Scientist: The target is the N-terminal domain of a type I restriction enzyme HsdR protein from Ornithobacterium rhinotracheale; HsdR is the subunit that cuts DNA. The binder is an antibody Fv, with a heavy chain (HC) and a light chain (LC).
Target sequence: MLTPEEWVRQHVLQFLVRSLNYRPESIGTEIPVKINGLPQRADCIVYQKAQPFILCECKKPEVKITQKTMNQILRYNQEICAPWIYLTNGIQHIVAQWHDGEIQFQPFLPENSI
Starting design: VH: QVQLQQSGPELVKPGASVKISCKASGYTFTSNLMNWVKQRPGQGLEWIGRINPKKGRTNYSEKFKGKATLTADKSSSTAYMHLSSLTSVDSAVYFCARTGGDDDPDLYLGYWGQGTSVTVSS VL: DILLTQSPAILSVSPGERVSLSCRASQSVNFQLHWYQQRTNGSPRPLIKYADELESGIPSRFSGSGSGTDFTLNINSVESEDIADYFCQQSYNLPYTFGAGTKLELK

This is the structural model for those sequences.
């Protein structure tokens, strides 16, 4: 049985592949990162030209997306440095561009242009 | 605990320049963005720009490019705004405003200075 | 630039009444919408952050709601100290922008 969070994650992966045309082989899941020296895992990273391109974080639908949940993905991205971040609980969707610790919110993720 | 102390009122002639200071205390100066906001009498608020004191990076509203220059001095925990070529439309109260979170980057304007009145008169 | 339109421009109410102040954005700002109070000769004071989060030290009679383009600041039971101007501000895109404000006054 899929947990609610896993259900959201599977829909995000399907969306990235089928709607935005990213290749499955360019998507890594459960990627190790270190936060303050402690090992953590990023839910999903889309790679482009062998570099992180989109960092995705999935929450279960019952978890409201707030600034605290935004801060978690921002901490992960200090290590990953993907130019795009995507945070979702399946109902709320937050997309932003990231550059050197600063973000710019956007309405949509970019489609695969490669 | 967090305090933003701005420099005092300025009365200046058209064409002059002014430099407003905003001294920060009660937190680590480089941990938050510093914003500047203009308020003309009886009018709303206009965002001028912001500076990242740690990196020196600035962002300006297009309306204020060439008018305002933002700097920060880490050693004195003081942000500055320089306004050039003053005219009557520059007469306003100017606020510095720090972003709200202590440890994480919040974008709302959580702490405001007392304001600095600038009056441009002939 | 994202335009924030506040209505009404002036709101006259009796003490104890519930009031609702509107802020509409020209495009979606998600939850990146904040409310400030400014009393005469004072600096803006944050009230509500991120559409609906009450700032520390703000009385519980204040609340916020909305997302996307339509936002509301509510004061459940207006008190005399609530006489002020109220501004919304978006932090979704640079340049940050403010609404023109709603002036709250007592009848």
């Amino acid at each position: 049985m899929l947990t609610p969070e896993e259900w959201v994650r599977q829909h995000v992966l399907q969306f990235l592949v089928r709607s935005l045309n990213y290749r499955p082989e360019s998507i890594g899941t459960e990627i190790p990162v270190k936060i303050n020296g402690l090992p953590q895992r990023a839910d999903c990273i889309v790679y482009q030209k062998a570099q992180p391109f989109i960092l995705c974080e999935c929450k279960k639908p019952e978890v409201k997306i707030t600034q605290k949940t935004m801060n978690q993905i921002l901490r992960y991205n200090q290590e990953i440095c993907a130019p795009w971040i995507y945070l979702t609980n399946g109902i709320q969707h937050i997309v932003a561009q990231w550059h050197d610790g600063e973000i710019q919110f956007q309405p949509f993720l970019p489609e695969n242009s490669i | 605990q967090v305090q933003l102390q701005q420099s005092g009122p300025e009365l200046v002639k058209p064409g002059a320049s002014v430099k407003i200071s905003c001294k920060a205390s009660g937190y680590t100066f480089t941990s938050n963005l510093m914003n500047w906001v203009k308020q003309r009498p009886g009018q709303g608020l206009e965002w001028i720009g912001r500076i990242n004191p740690k990196k020196g990076r600035t962002n300006y509203s297009e309306k204020f490019k060439g008018k305002a220059t933002l700097t920060a001095d880490k050693s004195s925990s003081t942000a500055y705004m320089h306004l050039s070529s003053l005219t009557s439309v520059d007469s306003a109260v100017y606020f510095c405003a720090r972003t709200g979170g202590d440890d994480d980057p919040d974008l709302y304007l959580g702490y405001w200075g007392q304001g600095t009145s600038v009056t441009v008169s002939s | 630039d994202i335009l924030l339109t506040q209505s009404p421009a002036i709101l006259s109410v009796s003490p104890g009444e519930r009031v609702s102040l509107s802020c509409r954005a020209s495009q979606s700002v998600n939850f990146q919408l904040h409310w400030y109070q400014q009393r005469t000769n004072g600096s803006p004071r944050p009230l509500i952050k991120y559409a609906d989060e009450l700032e520390s030290g703000i009385p519980s009679r204040f609340s916020g709601s909305g997302s996307g383009t339509d936002f509301t600041l509510n004061i459940n039971s207006v008190e005399s100290e609530d006489i002020a101007d109220y501004f919304c501000q978006q932090s979704y895109n640079l340049p940050y922008t403010f609404g023109a404000g709603t002036k709250l006054e007592l009848k």
How does this starting design sit on the target?

Colleague: Residues are numbered straight along each chain, not by an antibody scheme. Both the poses and the verdicts on binding here come out of structure prediction; nobody has measured them.

The modelled site combines a helix (Gln67 to Arg75), a strand around Ile94, and a hairpin running from His99 to Pro107. HC covers the hairpin turn and part of the helix. In CDR-H2, HC Arg50 and HC Arg57 form salt bridges with target Glu102, and HC Lys55 pairs with target Asp100. In CDR-H3, HC Asp104 and HC Pro105 meet the helix. LC covers the greasier side: LC Phe31 lies against target Ile65, Thr66 and Ile94, LC Gln32 and LC Tyr92 meet target Phe105, and LC Asp52 pairs with target Lys64.

Scientist: Step 1 is HC G110A, late in CDR-H3. What does it do?

Colleague: The modelled interaction stays about as strong as before, so the template is unchanged. Neither Gly110 nor Ala110 keeps a lasting contact with the target. The mutation adds only a methyl group away from the interface, which probably explains the flat result.

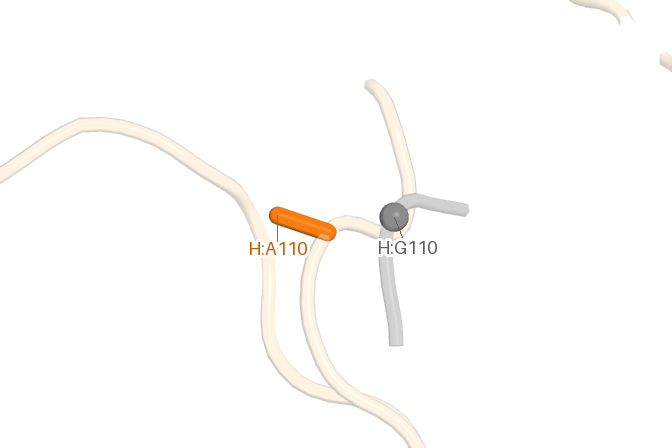
HC G110A in close-up, old side chain gray and new one orange, with no target residue near enough to be drawn in blue. These views use one predicted model apiece and draw its polar contacts as dashes; the text goes by what most predictions agree on, which may be fewer bonds.

Scientist: Step 2 is HC D106S, also in CDR-H3. Stronger or weaker?

Colleague: Neither; the predicted strength hardly moves, and the template stays as it is. Asp106 only grazes target Gln67, whereas Ser106 rests against it. Elsewhere, the HC Lys55 salt bridge with target Asp100 disappears, as does the contact between LC Phe31 and target Ile94. The local gain and the distant losses may offset each other.

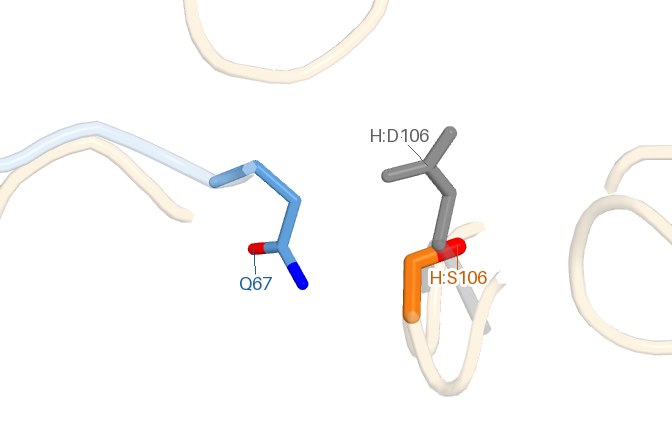
HC D106S beside target Gln67.

Scientist: Step 3 pairs two mutations, HC K55Y in CDR-H2 and LC Y92L in CDR-L3. How does the pair fare?

Colleague: The model sees no real change in the interaction, and neither mutation is carried forward. Lys55 has a salt bridge with target Asp100 and a hydrogen bond to its backbone; Tyr55 keeps only the side-to-side contact. LC Leu92 still lies against target Phe105, as Tyr92 does, but LC Phe31 loses target Ile94. Perhaps the charge pair at Asp100 matters less than it looks, though the second mutation could be masking a cost.

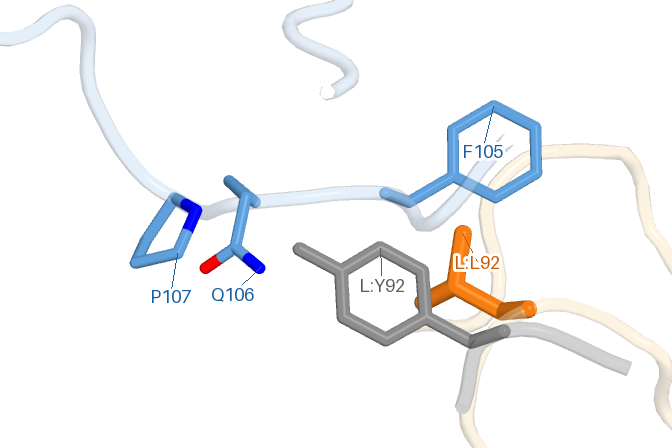
LC Y92L, with target Phe105, Gln106 and Pro107.

Scientist: Step 4 has HC K55Y again, this time with LC D52E in CDR-L2. What is the verdict?

Colleague: The modelled interaction gets stronger, and both mutations enter the template. Tyr55 again gives up the salt bridge and hydrogen bond at target Asp100 and simply rests against that residue. LC Glu52 keeps the salt bridge that Asp52 makes with target Lys64, as expected when one acid replaces another. The contacts don't explain the gain, and since the mutations arrive together, neither can claim it.

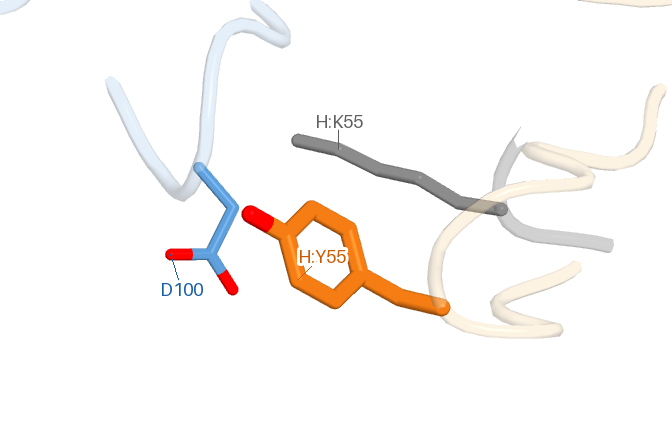
HC K55Y at target Asp100.

Scientist: Step 5 is LC N93Y, in CDR-L3, on that new template. What happens?

Colleague: Its predicted interaction is stronger again, so Tyr93 is carried forward. Asn93 has only a marginal contact with target Phe105; Tyr93 lies against both Phe105 and Gln106. On the other chain, HC Arg50 gains a hydrogen bond to the backbone of target Ile103, HC Asp104 gains one to target Asn71, and HC Leu107 now meets Phe105. A likely reason is that a large aromatic ring covers this greasy patch better than a small polar side chain.

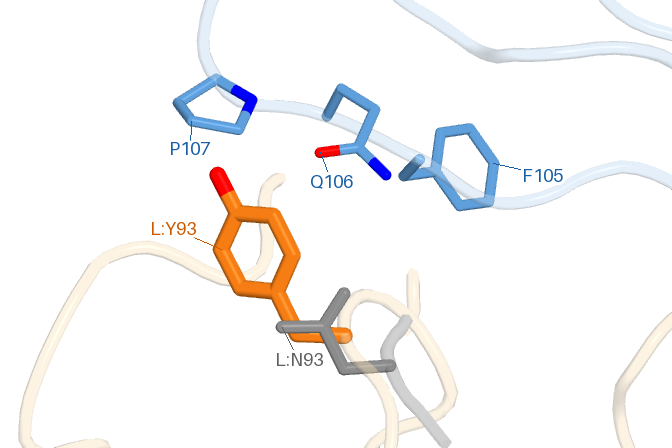
LC N93Y, with target Phe105, Gln106 and Pro107.

Scientist: Step 6 is LC Q32Y, in CDR-L1. Does it help or hurt?

Colleague: It helps: the modelled interaction gets stronger, and Tyr32 joins the template. In the template, Gln32 hydrogen-bonds to target Gln67 and touches target Phe105. Tyr32 keeps both and also lies against Gln67. Tyrosine plausibly suits a spot between a polar residue and an aromatic one, because it offers a hydroxyl as well as a ring.

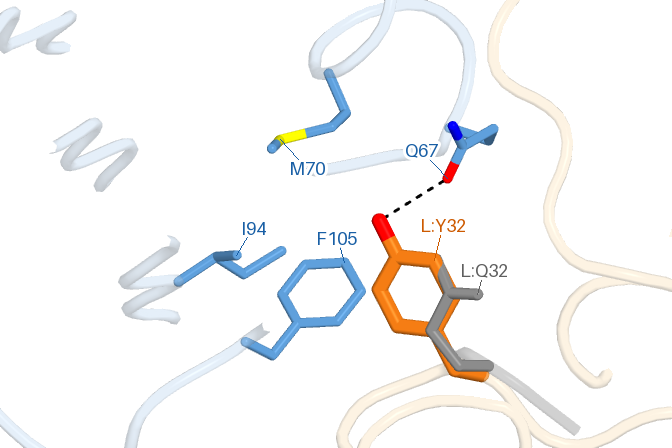
LC Q32Y among target Gln67, Met70, Ile94 and Phe105.

Scientist: Step 7 combines HC R57N in CDR-H2 with HC D103L in CDR-H3. And the result?

Colleague: The interaction weakens in the model, so the template keeps Arg57 and Asp103. Arg57 is busy: it makes salt bridges with target Asp100 and Glu102 and a hydrogen bond to the backbone of His99. Asn57 retains just a hydrogen bond to Glu102. Leu103 picks up target Asn71, which Asp103 doesn't hold, while HC Arg50 and HC Leu107 lose their contacts with Ile103. Losing a positive charge beside two acids is a plausible cause, but the pair can't be separated here.

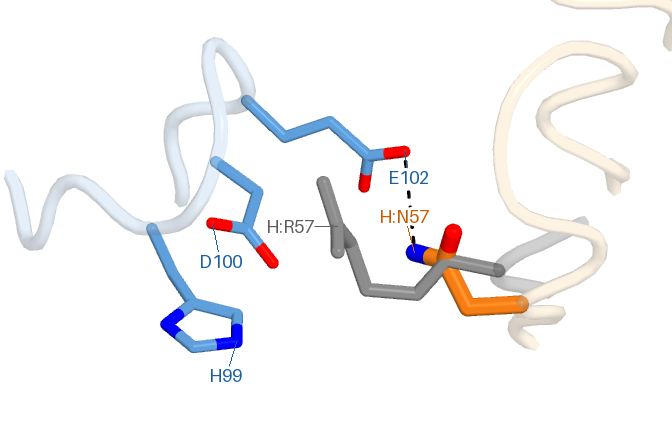
HC R57N facing target His99, Asp100 and Glu102.

Scientist: Step 8 is LC N30Y, in CDR-L1. Another tyrosine; what does this one do?

Colleague: Here the predicted interaction gets weaker, and Asn30 stays. Locally the mutation looks favorable: Tyr30 keeps the contact with target Ile94 and adds a hydrogen bond to the backbone of His93. But LC Tyr93 comes away from target Phe105 and Gln106, and HC Arg50 loses its bond to Ile103. The larger side chain may disturb how the rest of the antibody settles.

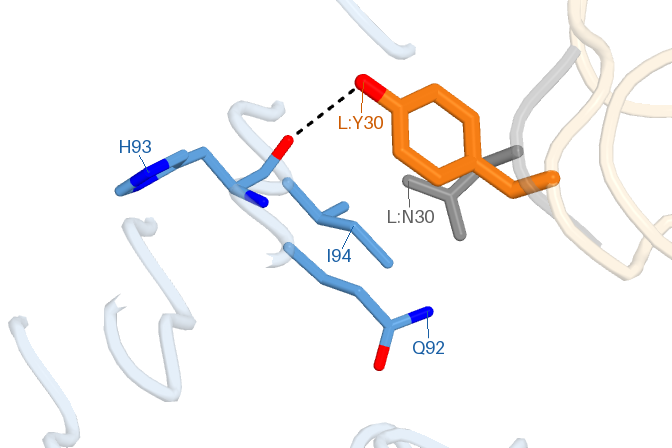
LC N30Y near target Gln92, His93 and Ile94.

Scientist: Step 9 puts HC R57D together with HC D103L. Where does that land?

Colleague: Much weaker, according to the model, and the template stays put. Asp57 loses every salt bridge and hydrogen bond of Arg57 and merely grazes target His99. Leu103 finds no lasting contact this time, and LC Tyr93 leaves target Phe105. Step 7 has the same Leu103, so the comparison isolates position 57: Asp fares worse than Asn. A negative charge facing Asp100 and Glu102 should be repelled, which fits.

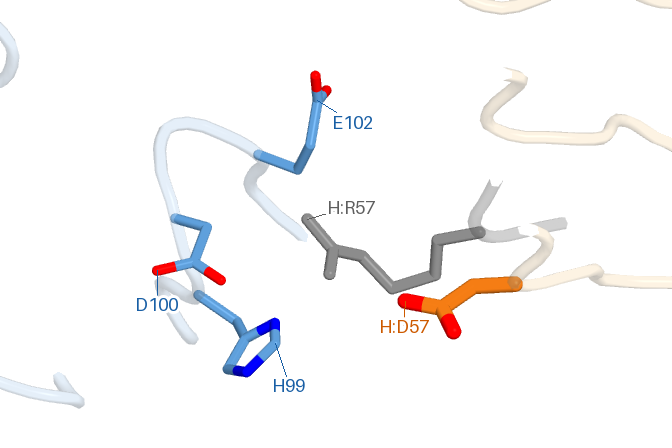
HC R57D facing target His99, Asp100 and Glu102.

Scientist: Step 10 joins HC P105Y, in CDR-H3, to LC Y92K, in CDR-L3. What changes?

Colleague: The modelled interaction loses strength, and neither mutation is kept. HC Pro105 touches target Leu74 and makes a hydrogen bond to Gln67 through its own backbone. Tyr105 swaps that bond for a wider footprint on Asn71, Leu74, Arg75 and Gln78. LC Lys92 still reaches target Phe105, and HC Asp103 gains a salt bridge with Arg75. Against that, HC Arg50 loses Ile103, LC Asn30 loses Ile94 and LC Tyr93 loses Gln106. Those scattered losses may outweigh the gains, but which mutation is to blame stays open.

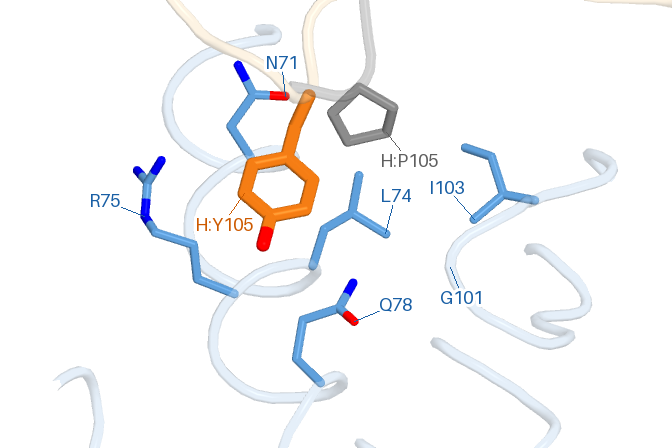
HC P105Y, with target Asn71, Leu74, Arg75, Gln78, Gly101 and Ile103.

Scientist: Step 11 is HC R50H, in CDR-H2. Does the arginine matter?

Colleague: Not visibly: the predicted interaction is about as strong with His50, and the template keeps Arg50. Arg50 hydrogen-bonds to the backbone of target Ile103, and His50 holds nothing lasting. That one bond probably contributes little by itself.

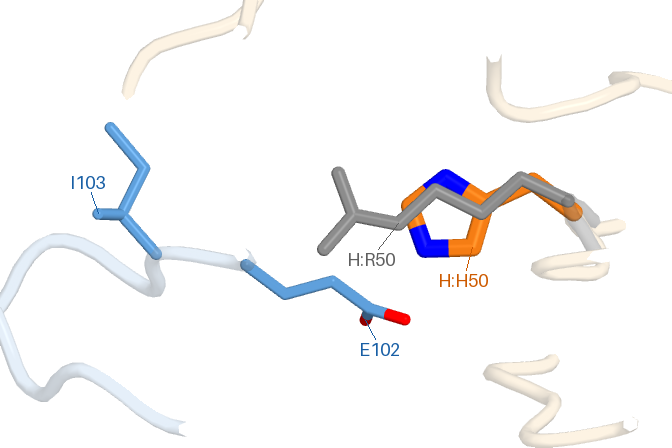
HC R50H, with target Glu102 and Ile103.

Scientist: Step 12 brings in HC D103Q, in CDR-H3, and LC L94I, in CDR-L3. Any shift?

Colleague: No meaningful one in the modelled strength, so the template stands. At HC position 103, neither Asp nor Gln holds on to the target. LC Ile94 rests against target Gln104 just as Leu94 does. The two side chains are similar in size and greasiness, so a flat result is unsurprising.

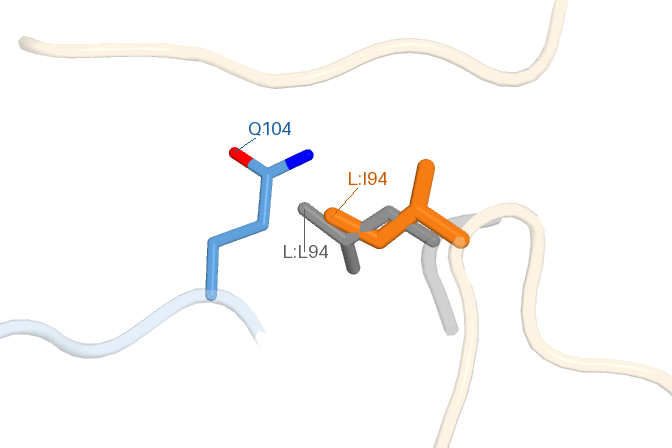
LC L94I against target Gln104.

Scientist: Step 13 returns to HC R57N, now with LC L94F. What comes of it?

Colleague: A weaker interaction, as the model has it, and both mutations are dropped. Asn57 again keeps only a hydrogen bond to target Glu102 in place of Arg57's full set, and HC Arg50 again loses Ile103. LC Phe94 stays against target Gln104. The lost charge at position 57 is a reasonable suspect, but Phe94 isn't tested alone.

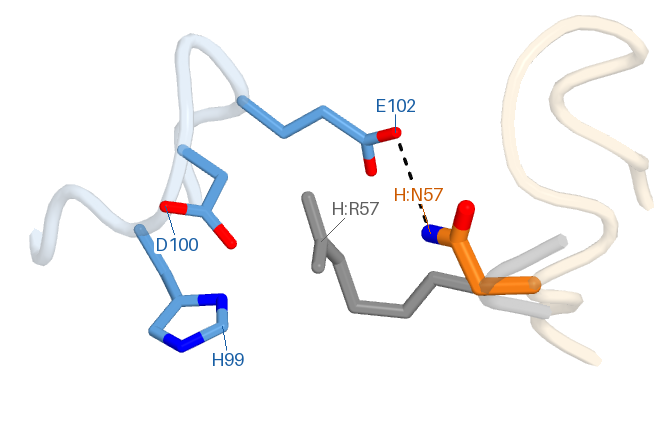
HC R57N, from the pair with LC L94F, at target His99, Asp100 and Glu102.

Scientist: Step 14 is HC R57Q, on its own. How does it do?

Colleague: The modelled interaction gets far weaker, and Arg57 remains. The prediction doesn't settle on a reliable placement for this variant, so there are no new contacts to read. Gln is polar but uncharged, so it can't form Arg57's salt bridges with target Asp100 and Glu102. That fits the direction, though not why Gln does so much worse than Asn appears to.

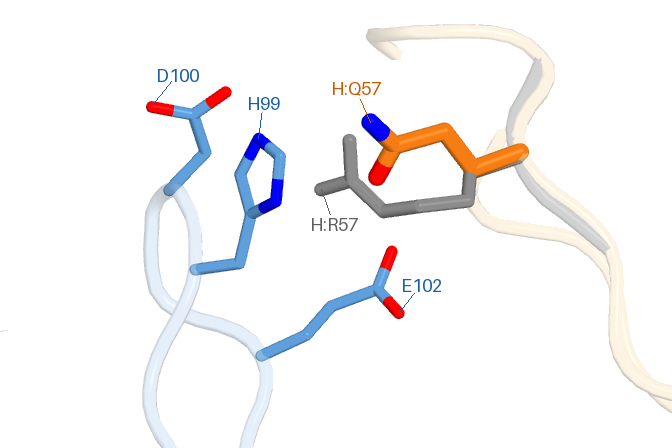
HC R57Q laid onto the earlier design's pose, with target His99, Asp100 and Glu102.

Scientist: Step 15 is LC Y92M, in CDR-L3. Stronger, weaker or level?

Colleague: Weaker in the model, so Tyr92 stays. Both Tyr92 and Met92 lie against target Phe105, so the contacts don't show what is lost. The missing aromatic ring may be part of it, though Leu92 brings no overall loss in step 3, where it comes with HC K55Y.

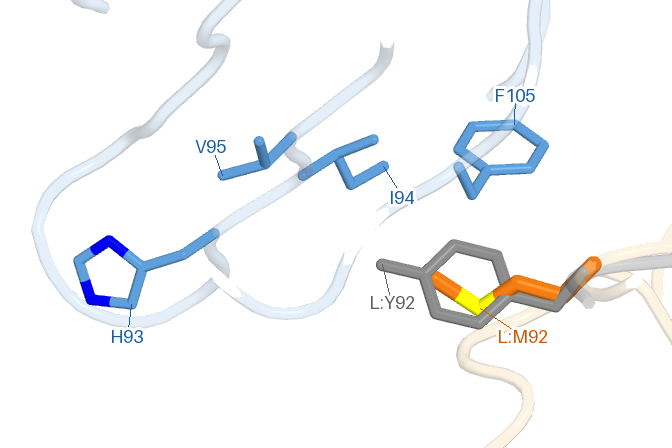
LC Y92M, with target His93, Ile94, Val95 and Phe105.

Scientist: Step 16 is LC Y32S, in CDR-L1. What does the model say?

Colleague: The predicted interaction weakens, and the template keeps Tyr32. Tyr32 hydrogen-bonds to target Gln67 and lies against both Gln67 and Phe105; Ser32 holds none of this. Serine is probably too small to fill the space.

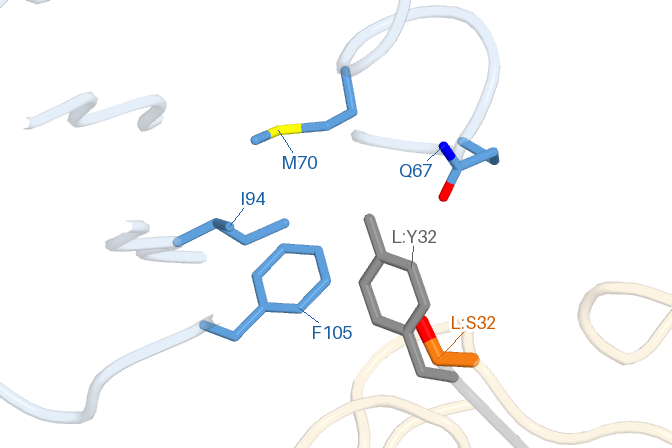
LC Y32S among target Gln67, Met70, Ile94 and Phe105.

Scientist: Which design comes out on top, then?

Colleague: The template from step 6, which carries HC K55Y, LC D52E, LC N93Y and LC Q32Y. Its modelled interaction is far stronger than that of the starting design, and its predicted interface is confident. Whether it binds in reality is unknown.
Best design: VH: QVQLQQSGPELVKPGASVKISCKASGYTFTSNLMNWVKQRPGQGLEWIGRINPKYGRTNYSEKFKGKATLTADKSSSTAYMHLSSLTSVDSAVYFCARTGGDDDPDLYLGYWGQGTSVTVSS VL: DILLTQSPAILSVSPGERVSLSCRASQSVNFYLHWYQQRTNGSPRPLIKYAEELESGIPSRFSGSGSGTDFTLNINSVESEDIADYFCQQSYYLPYTFGAGTKLELK

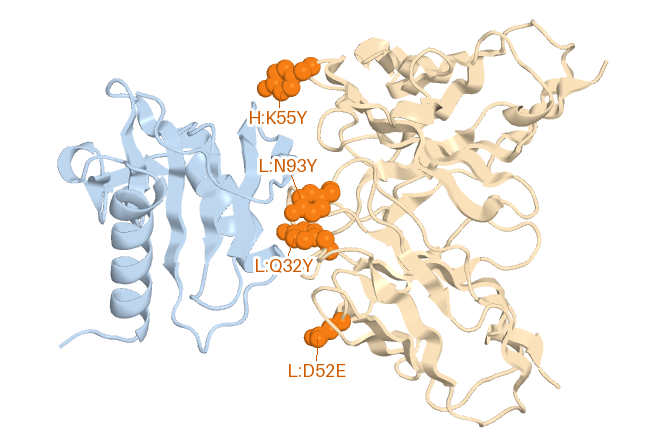
The whole complex, target pale blue and binder pale orange, with the side chains that differ from the start as orange spheres.

Scientist: What does this target want from a binder?

Colleague: The predictions favor a positive charge at the hairpin turn and aromatic rings around target Phe105.

HC position 57 wants arginine, which answers target Asp100 and Glu102. Gln alone is predicted to be far weaker, and Asn and Asp also lose ground, though always with a partner mutation. An acid looks like the choice to avoid.

On LC, positions 32 and 93 favor tyrosine. At 32 it beats both Gln and Ser in single mutations; at 93 it beats Asn. Position 92 also seems best left as tyrosine, since Met alone weakens the modelled interaction, but the evidence from Leu and Lys is mixed with other changes. More tyrosine isn't always better: at LC position 30 it adds local contacts and still lowers the predicted strength, so Asn is favored there.

HC Tyr55 and LC Glu52 are favored as a pair, with their separate shares unknown. An acid at LC 52 does keep the salt bridge with target Lys64 either way. HC Pro105 is best left alone for now, as its only replacement comes with a second mutation.

Some positions look tolerant: HC 50 accepts His, and in the starting design HC 110 accepts Ala and HC 106 accepts Ser, all without a predicted change. The broader lesson is to judge a mutation by the whole interface, because a new contact in one place can come with losses in another.